# A nanobody against a Salmonella DUF2635 protein

The nanobody covered a surface of the DUF2635 domain-containing protein from Salmonella enterica where a short helix lies beside strands and loops. Acidic side chains there mingle with hydrophobic ones and with backbone groups available for hydrogen bonding.

Target sequence: MKTFFIKPAPGRMVRDPDTLEFLQPDGEEKPFTPYWCRRLDDGDVIEFDPNEAQPAVTAGKAKAAVVTAADVEKSA

Starting nanobody: QVQLVESGGGLVQAGGSLRLSCAASGSPFTLNFAGWYRQAPGKQREVVATSTLLGLTMYADSVKGRFTISRDNDKNTVDLQMNNLKPEDTADYYCRAVVIPPRGNILPYWGQGTQVTVSS

The two are predicted to dock like this:
């Protein structure tokens, strides 16, 4: 089973259906399942690389932009 | 703003191949999620293939082993290679992306779709 690291998008509260707990704001390792993939599709969670400060960047025509977890995460 | 434009659809005989391409353009963004969906006449839109920011992929059971989703960072595209096509693959195919702009909220986008018709 492959896993990935995800955290709630800013302003979202996302519950793990197996643990019944909300996903921690700083993120957690979760199995890459249809449920969590659907949460990416819904815009409820953001994938991140726990070993890097910045995620991969895709730009259209503009200069490369860097979006970190901090840029999209709400402060409590 | 981000715009998604699909291309590569058309008419093909069963057993053939097509490559769909989804070109993303507009303001800078990080692609958190990309996927290809399809909708046949009278049916619900269904997910075909997905790709995550870090390259994890998932496929509908009906297309596993025949379809491959991939990204091309040089072209800013998300492609779907469709091999061994079957008449039941006939549908409108839609690109979907969920992006993270440099500032602001995560946002979803749909393309306008491209028709794939597989003749027997």
């Amino acid at each position: 089973m492959k896993t990935f690291f995800i955290k709630p998008a800013p302003g979202r509260m996302v519950r793990d259906p197996d643990t019944l707990e909300f996903l921690q704001p700083d993120g957690e390792e979760k199995p890459f399942t249809p449920y969590w993939c659907r949460r990416l599709d819904d815009g409820d969670v953001i994938e991140f690389d726990p070993n890097e400060a910045q995620p991969a960047v895709t730009a259209g025509k503009a200069k490369a932009a860097v979006v970190t977890a901090a840029d999209v995460e709400k402060s409590a | 703003q981000v715009q998604l434009v699909e291309s590569g659809g058309g008419l093909v005989q069963a057993g053939g191949s097509l490559r769909l391409s989804c070109a993303a353009s507009g303001s800078p963004f990080t692609l958190n999620f990309a996927g290809w969906y399809r909708q046949a006449p009278g049916k619900q839109r269904e997910v075909v293939a997905t790709s995550t920011l870090l390259g994890l992929t998932m496929y509908a059971d009906s297309v596993k082993g025949r379809f491959t989703i991939s990204r091309d960072n040089d072209k800013n595209t998300v492609d779907l290679q469709m091999n061994n096509l079957k008449p039941e693959d006939t549908a409108d195919y839609y690109c979907r992306a969920v992006v993270i702009p440099p500032r602001g909220n995560i946002l979803p986008y749909w393309g306008q779709g491209t028709q794939v018709t597989v003749s027997s």

All structures and effects described here came from computational assessment of the interface, not from experiment.

At the start, binder Phe33, Tyr37, Arg96 and Val98 surrounded Asp41 of the target helix. The binder's CDR2 loop hydrogen-bonded to target Glu47 and covered target Phe32, while CDR3 reached target Gly43 and Ile46. Each candidate was made from the parent sequence, meaning the best design up to that point.

## The Phe32 patch and the CDR3 rim

The first candidate was G26L+L56Q. Binder Gly26 had no lasting contact, whereas Leu56 in CDR2 lay against target Lys2, Phe4 and Phe32. Predicted affinity decreased, and the parent sequence was kept. In a shifted pose, Leu26 stayed off the target, and Gln56 bonded to the backbone of target Thr3 but left Phe4. The polar contact probably did not repay the lost hydrophobic packing.

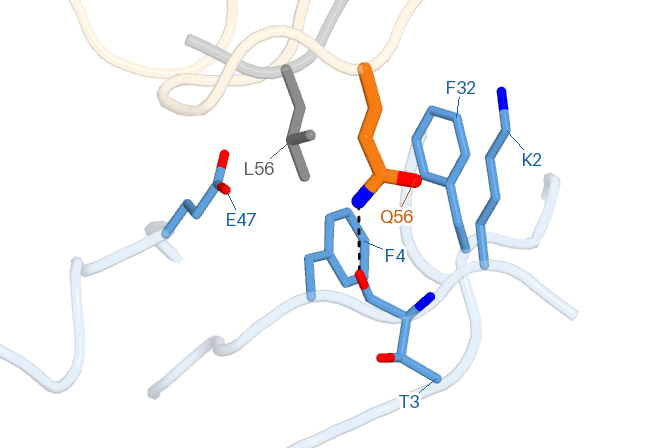
L56Q beside target Lys2, Thr3, Phe4 and Phe32, with the old side chain gray, the new one orange and target residues blue. Throughout, dashed lines are the polar contacts of just the one model drawn; the text follows the consensus of the predictions, so the two can differ.

M58T+G104P+P108K replaced a methionine spanning target Phe32, Thr33, Pro34 and Cys37, along with two CDR3 residues lacking steady contacts. This was a better predicted binder and became the parent sequence. The pose moved: Thr58 kept only target Phe32, Pro104 met target Pro10, and Lys108 bonded to the backbone of target Asp42, despite the like charge of target Arg12 nearby. The added CDR3 contacts may have outweighed the reduced CDR2 packing.

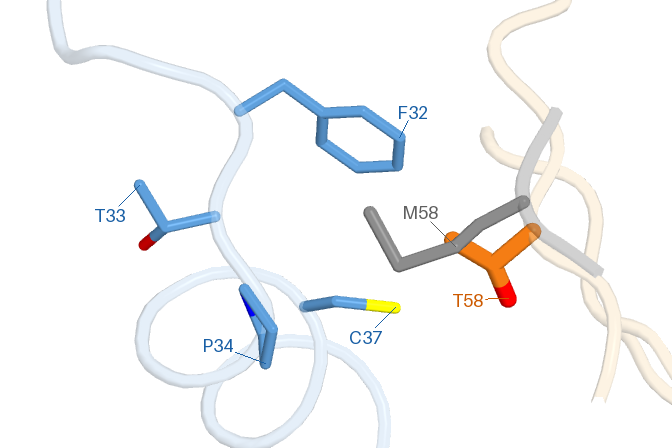
M58T with target Phe32, Thr33, Pro34 and Cys37.

## The strand around Glu47

In N32D+L53T, the original CDR1 asparagine had touched target Ile46 and bonded to the backbone of Val45 and Glu47. Binder Leu53 had held that glutamate through packing and a backbone hydrogen bond. Predicted binding was far weaker, and the complex could not be modelled reliably. Aspartate lacks asparagine's hydrogen-bond donor and may be repelled by this acidic surface, although Thr53 could share the blame.

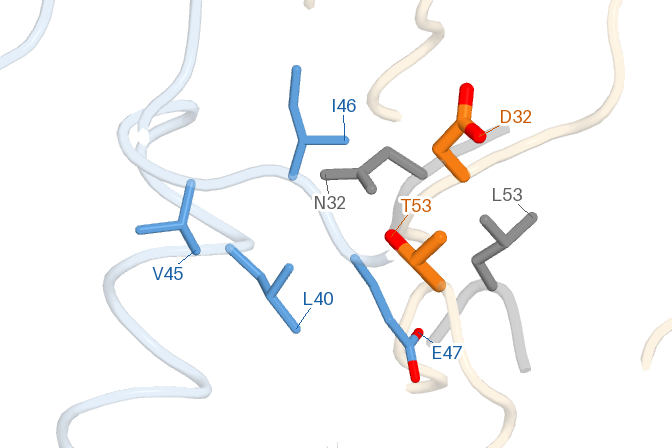
N32D+L53T laid onto the parent pose, near target Val45, Ile46 and Glu47.

L54G+I100L+N105V altered binder Leu54, which rested on target Glu47 and Asp49; Ile100, on target Ile46; and Asn105, which grazed target Pro10. The combination was predicted to be neutral and was not carried forward. Although the pose shifted, Gly54 preserved the backbone bond to target Glu47 and Leu100 still reached target Ile46. This suggests that the leucine side chain at position 54 was dispensable.

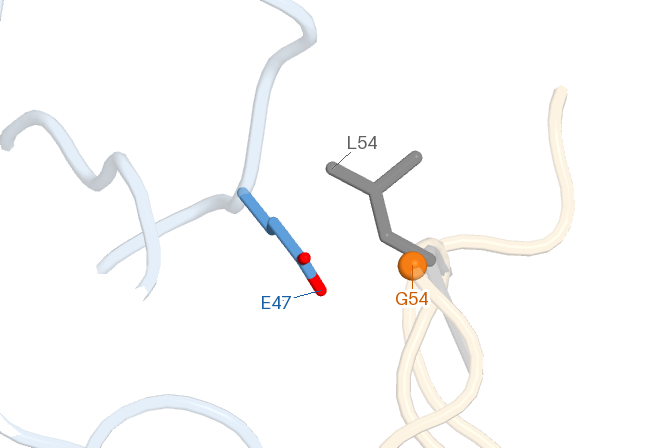
L54G at target Glu47, with the parent laid onto the new pose.

Next came F33N+L54R+L56M. Binder Phe33 had covered target Cys37, Leu40 and Asp41; Leu54 had met target Glu47 and Asp49; and Leu56 had met target Lys2, Phe4 and Phe32. Predicted affinity decreased sharply, leaving no trustworthy pose. Removing the aromatic ring from the target helix is a plausible cause, but the CDR2 replacements cannot be excluded.

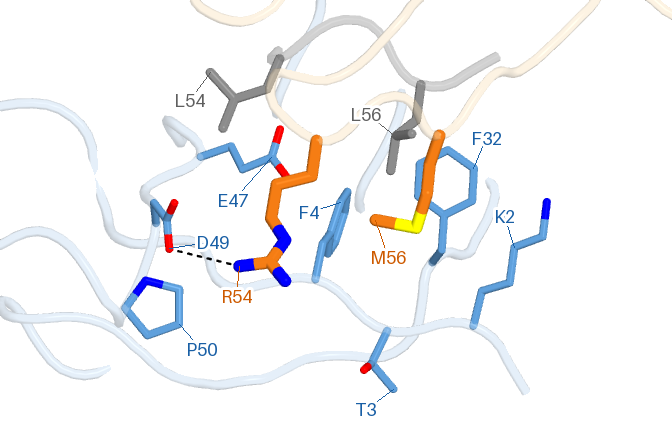
L54R+L56M with target Lys2, Phe4, Phe32, Glu47 and Asp49.

L54K+N105Q+K108N changed the leucine beside target Glu47 and Asp49, the asparagine skimming target Pro10, and the lysine bonded to target Asp42. It was predicted to be strongly deleterious, and its placement was uncertain. Asn108 may have been too short to reach the target backbone. Both candidates with a positive residue at position 54 fared badly despite the neighbouring acids, though neither isolated that replacement.

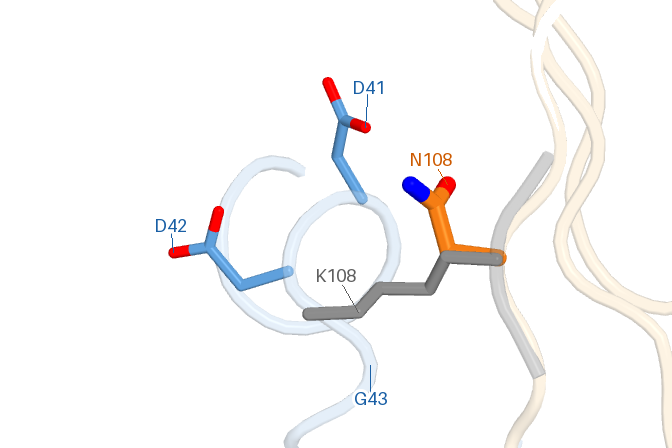
K108N laid onto the parent pose, near target Asp41, Asp42 and Gly43.

## The CDR3 loop and the target helix

P101D+R103I replaced two CDR3 residues that made no persistent contact. Predicted affinity increased, and both replacements entered the parent sequence. Neither new residue engaged the target, although binder Ile106 gained contact with target Pro10. The contacts do not clearly explain the gain; a change in loop shape is possible.

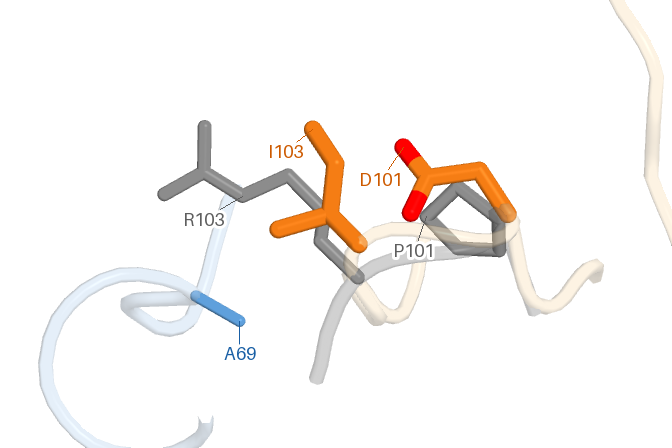
P101D+R103I with target Ala69, the parent laid onto the new pose.

F33R+P104F exchanged the ring over target Cys37, Leu40 and Asp41, and a proline that by then only brushed target Pro10. The result was a much poorer predicted binder with no dependable pose. Arginine might seem suited to target Asp41, but this site probably favors a hydrophobic face, consistent with the Asn33 candidate. The bulkier Phe104 could also have disturbed CDR3.

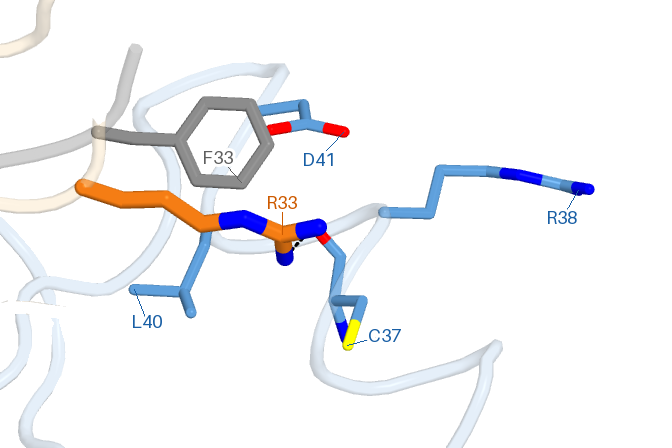
F33R with target Cys37, Arg38, Leu40 and Asp41.

Before L54F+T57V+V98A, binder Leu54 contacted target Glu47 and Asp49, Thr57 lightly touched target Phe32, and Val98 sat against target Asp41. The replacements were predicted to weaken binding. Phe54 added contact with target Phe48 and Val57 remained marginal, while Ala98 scarcely reached the helix. Looser packing at target Asp41 may have cost more than the new ring supplied.

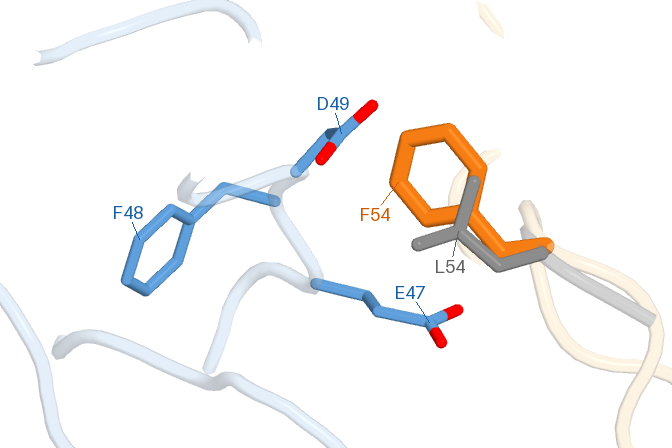
L54F with target Glu47, Phe48 and Asp49.

I103R+I106V restored arginine at a noncontacting position and shortened binder Ile106, which had touched target Ala9, Pro10, Gly43 and Ile46. Predicted binding was stronger, making this the parent sequence. Arg103 stayed free, and Val106 retained only target Ala9 and Gly43. A smaller residue may have fitted more comfortably, or the restored charge may have suited the acidic target; the contacts do not settle which.

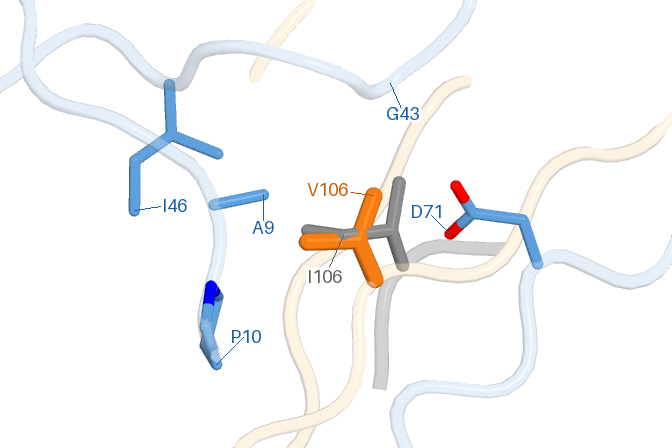
I106V with target Ala9, Pro10, Gly43 and Ile46.

N105L+K108F replaced binder Asn105, now clear of the target, and Lys108, which leaned on target Asp42 and bonded to its backbone. A large decrease in predicted affinity followed, and no reliable arrangement emerged. A phenylalanine side chain cannot donate that hydrogen bond, which probably contributed.

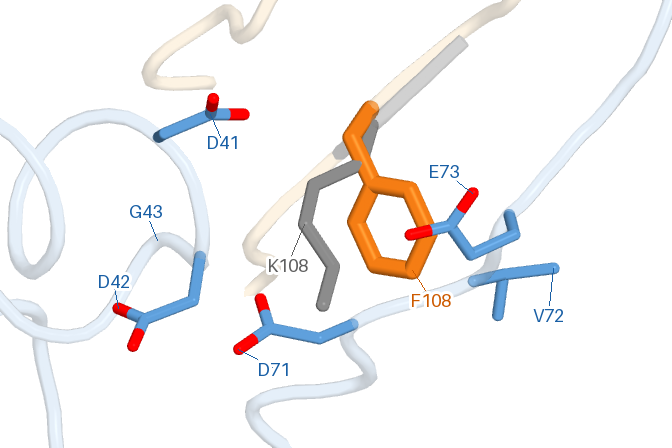
K108F laid onto the parent pose, near target Asp41, Asp42 and Gly43.

## The CDR2 and CDR3 flanks

T52W+L56E acted wholly within CDR2. Binder Thr52 had bonded to target Glu47 while nestling against Phe32 and Leu40, and binder Leu56 had covered target Lys2, Phe4 and Phe32. The pair was predicted to weaken binding greatly, and the model could not place the nanobody with confidence. Tryptophan may have overcrowded a small site, while glutamate would bring charge against aromatic rings.

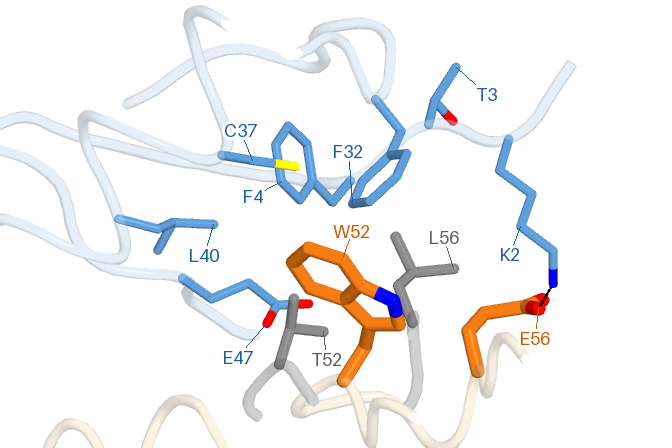
T52W+L56E with target Lys2, Phe4, Phe32, Leu40 and Glu47.

V98I+N105D+K108V changed the valine on target Asp41, the free asparagine and the lysine on target Asp42. This was a far poorer predicted binder. In the shifted pose, Ile98 only grazed target Leu40, neither Asp105 nor Val108 held a contact, and binder Thr52 lost its bond to target Glu47. Disruption at the helix seems to have spread across the interface.

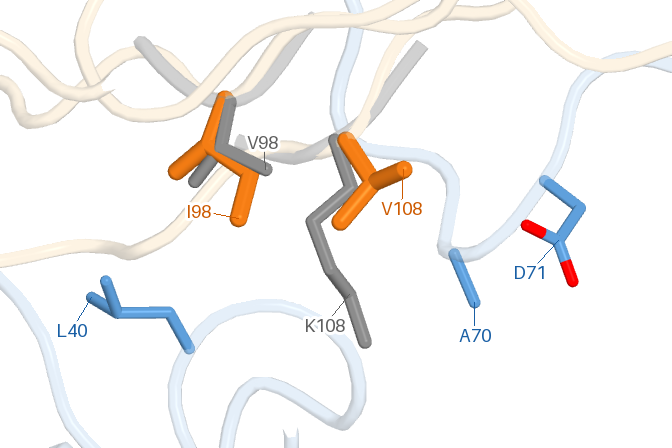
V98I+K108V with target Leu40, Ala70 and Asp71, the parent laid onto the new pose.

For T58V+V106L+L107I, the outgoing residues were Thr58 on target Phe32, Val106 on target Ala9 and Gly43, and the noncontacting Leu107. Predicted binding was much weaker. The pose shifted, yet Val58 kept its contact, Leu106 added target Ile46, and Ile107 remained free. Binder Leu56 lost target Lys2, but such modest changes do not explain so large a decline.

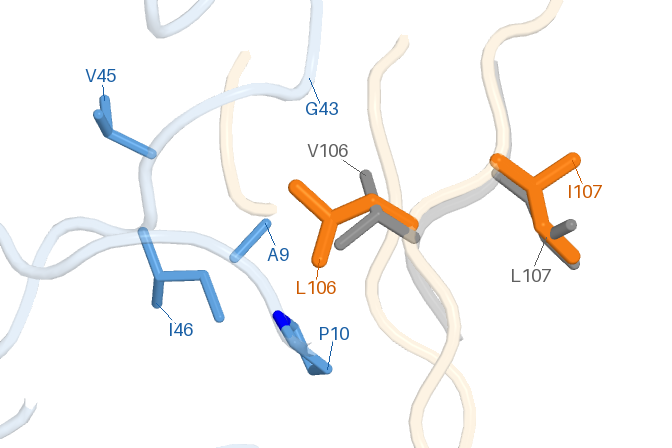
V106L+L107I with target Ala9, Gly43 and Ile46, the parent laid onto the new pose.

N32L+T58M+V106I replaced binder Asn32, which touched target Ile46 and bonded to the Glu47 backbone. It also reverted Thr58, on target Phe32, and Val106, on target Ala9 and Gly43. Predicted affinity was essentially unchanged, so the parent sequence stood. Leu32 kept the packing without the hydrogen bond, while Met58 and Ile106 regained their broader contacts, perhaps in compensation. The asparagine's bond was apparently not essential in this setting.

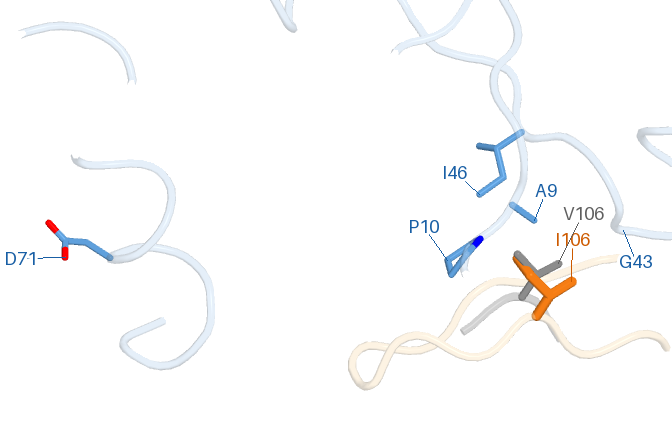
V106I with target Ala9, Pro10, Gly43 and Ile46.

L53P+N105F involved binder Leu53, which lay against target Glu47 and bonded to it through the backbone, and Asn105, which had no steady partner. The pair was predicted to be highly deleterious. Phe105 remained off the target, and Pro53 touched the glutamate without bonding to it. Proline has no backbone amide hydrogen to donate, a likely reason for the loss.

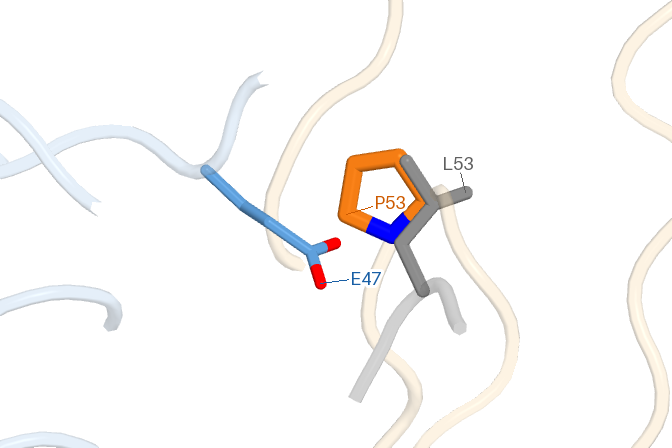
L53P with target Glu47.

## Around Asp41

R96E+L107F+Y109H reversed the charge of binder Arg96, which formed a salt bridge with target Asp41 and bonded to its backbone. Binder Leu107 and Tyr109 had no stable contacts. Predicted affinity decreased steeply. Phe107 and His109 stayed unengaged, while Glu96 sat close to the aspartate and probably repelled it. As the pose shifted, binder Lys108 left target Asp42 to form a salt bridge with Asp41, apparently an inadequate substitute.

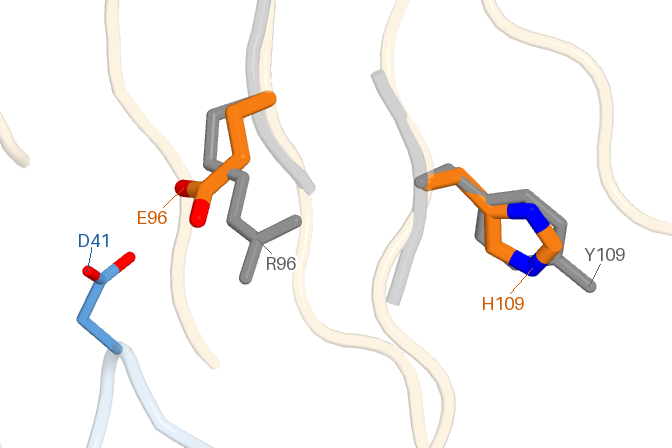
R96E+Y109H with target Asp41, the parent laid onto the new pose.

L53S+R96K+V98L altered the leucine at target Glu47 and the arginine and valine at target Asp41. This candidate was a much poorer predicted binder. Ser53 added a hydrogen bond to the glutamate and Lys96 preserved the salt bridge, but Leu98 made only glancing contacts, and binder Thr52 lost target Leu40. Retaining the polar bonds was seemingly insufficient once the packing loosened.

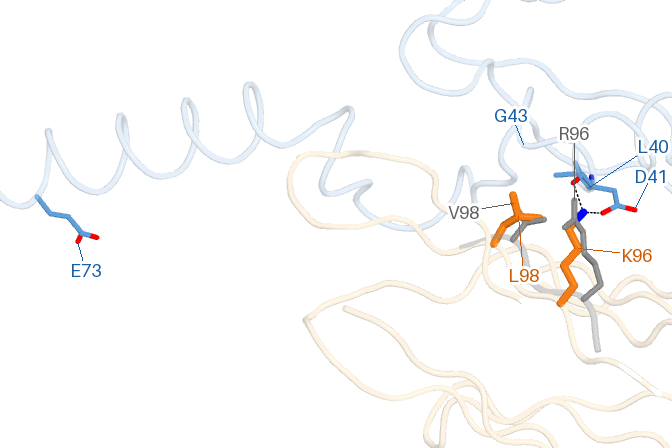
R96K+V98L with target Leu40, Asp41 and Gly43.

L56F+V98T+L107T replaced Leu56 over target Lys2, Phe4 and Phe32, Val98 against target Asp41, and the unengaged Leu107. Together they were predicted to weaken binding substantially. In a shifted pose, Phe56 kept the same partners and Thr107 reached target Ala69, but Thr98 only skimmed the helix. As with alanine, isoleucine and leucine there, losing valine's fit may have mattered, although position 98 was never changed alone.

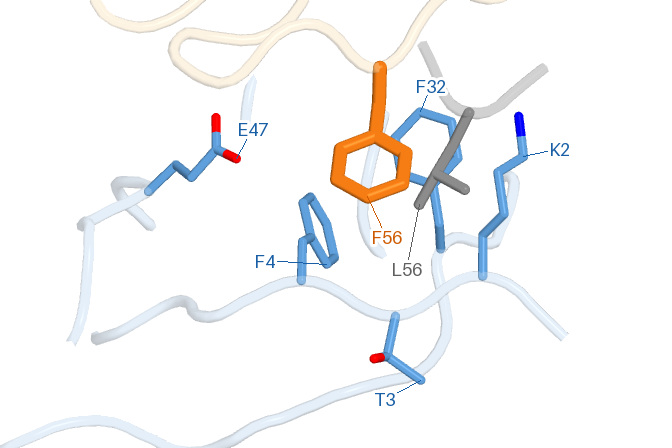
L56F with target Lys2, Phe4 and Phe32.

## The whole interface

The best design was the parent sequence established by I103R+I106V. It carried M58T+P101D+G104P+I106V+P108K relative to the start and was a far better predicted binder, with a confidently modelled interface.

Final nanobody: QVQLVESGGGLVQAGGSLRLSCAASGSPFTLNFAGWYRQAPGKQREVVATSTLLGLTTYADSVKGRFTISRDNDKNTVDLQMNNLKPEDTADYYCRAVVIDPRPNVLKYWGQGTQVTVSS

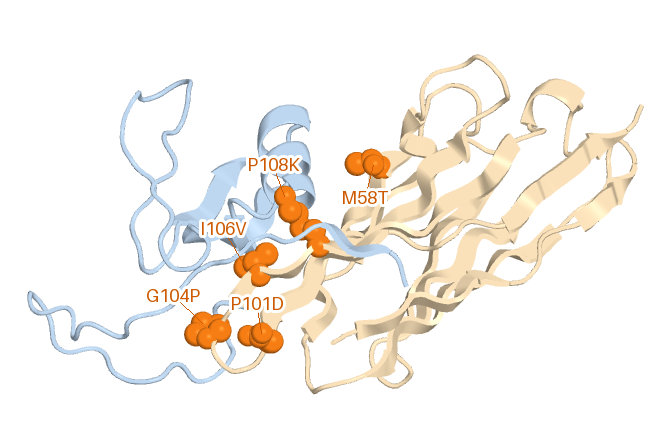
The final complex, with the target pale blue, the binder pale orange and side chains that differ from the start as orange spheres.

The predictions favor a binder that holds target Asp41 and Glu47 with polar bonds and packs closely around them. Because replacements came in groups, individual preferences remain inferences. At the target helix, they favor an aromatic Phe33, a hydrogen-bonding Tyr37, a positive Arg96 and a compact Val98, with Lys108 reaching the backbone of target Asp42. At target Glu47, they favor the small hydroxyl side chain of Thr52 and backbone donors at binder positions 53 and 54. Hydrophobic Leu56 suits target Phe4 and Phe32, while Ile100, Pro104 and Val106 cover target Ile46, Pro10, Ala9 and Gly43.

Some freedom appears at binder positions 32, 54 and 100, where leucine, glycine and leucine respectively occurred in neutral combinations. The predictions argue against acidic residues at 32 or 96, polar ones at 33 or 56, bulk at 52, proline at 53, positive charge at 54, and giving up Val98 or Lys108. They favor preserving the fit around target Asp41 and Glu47 over simply adding contacts at the rim.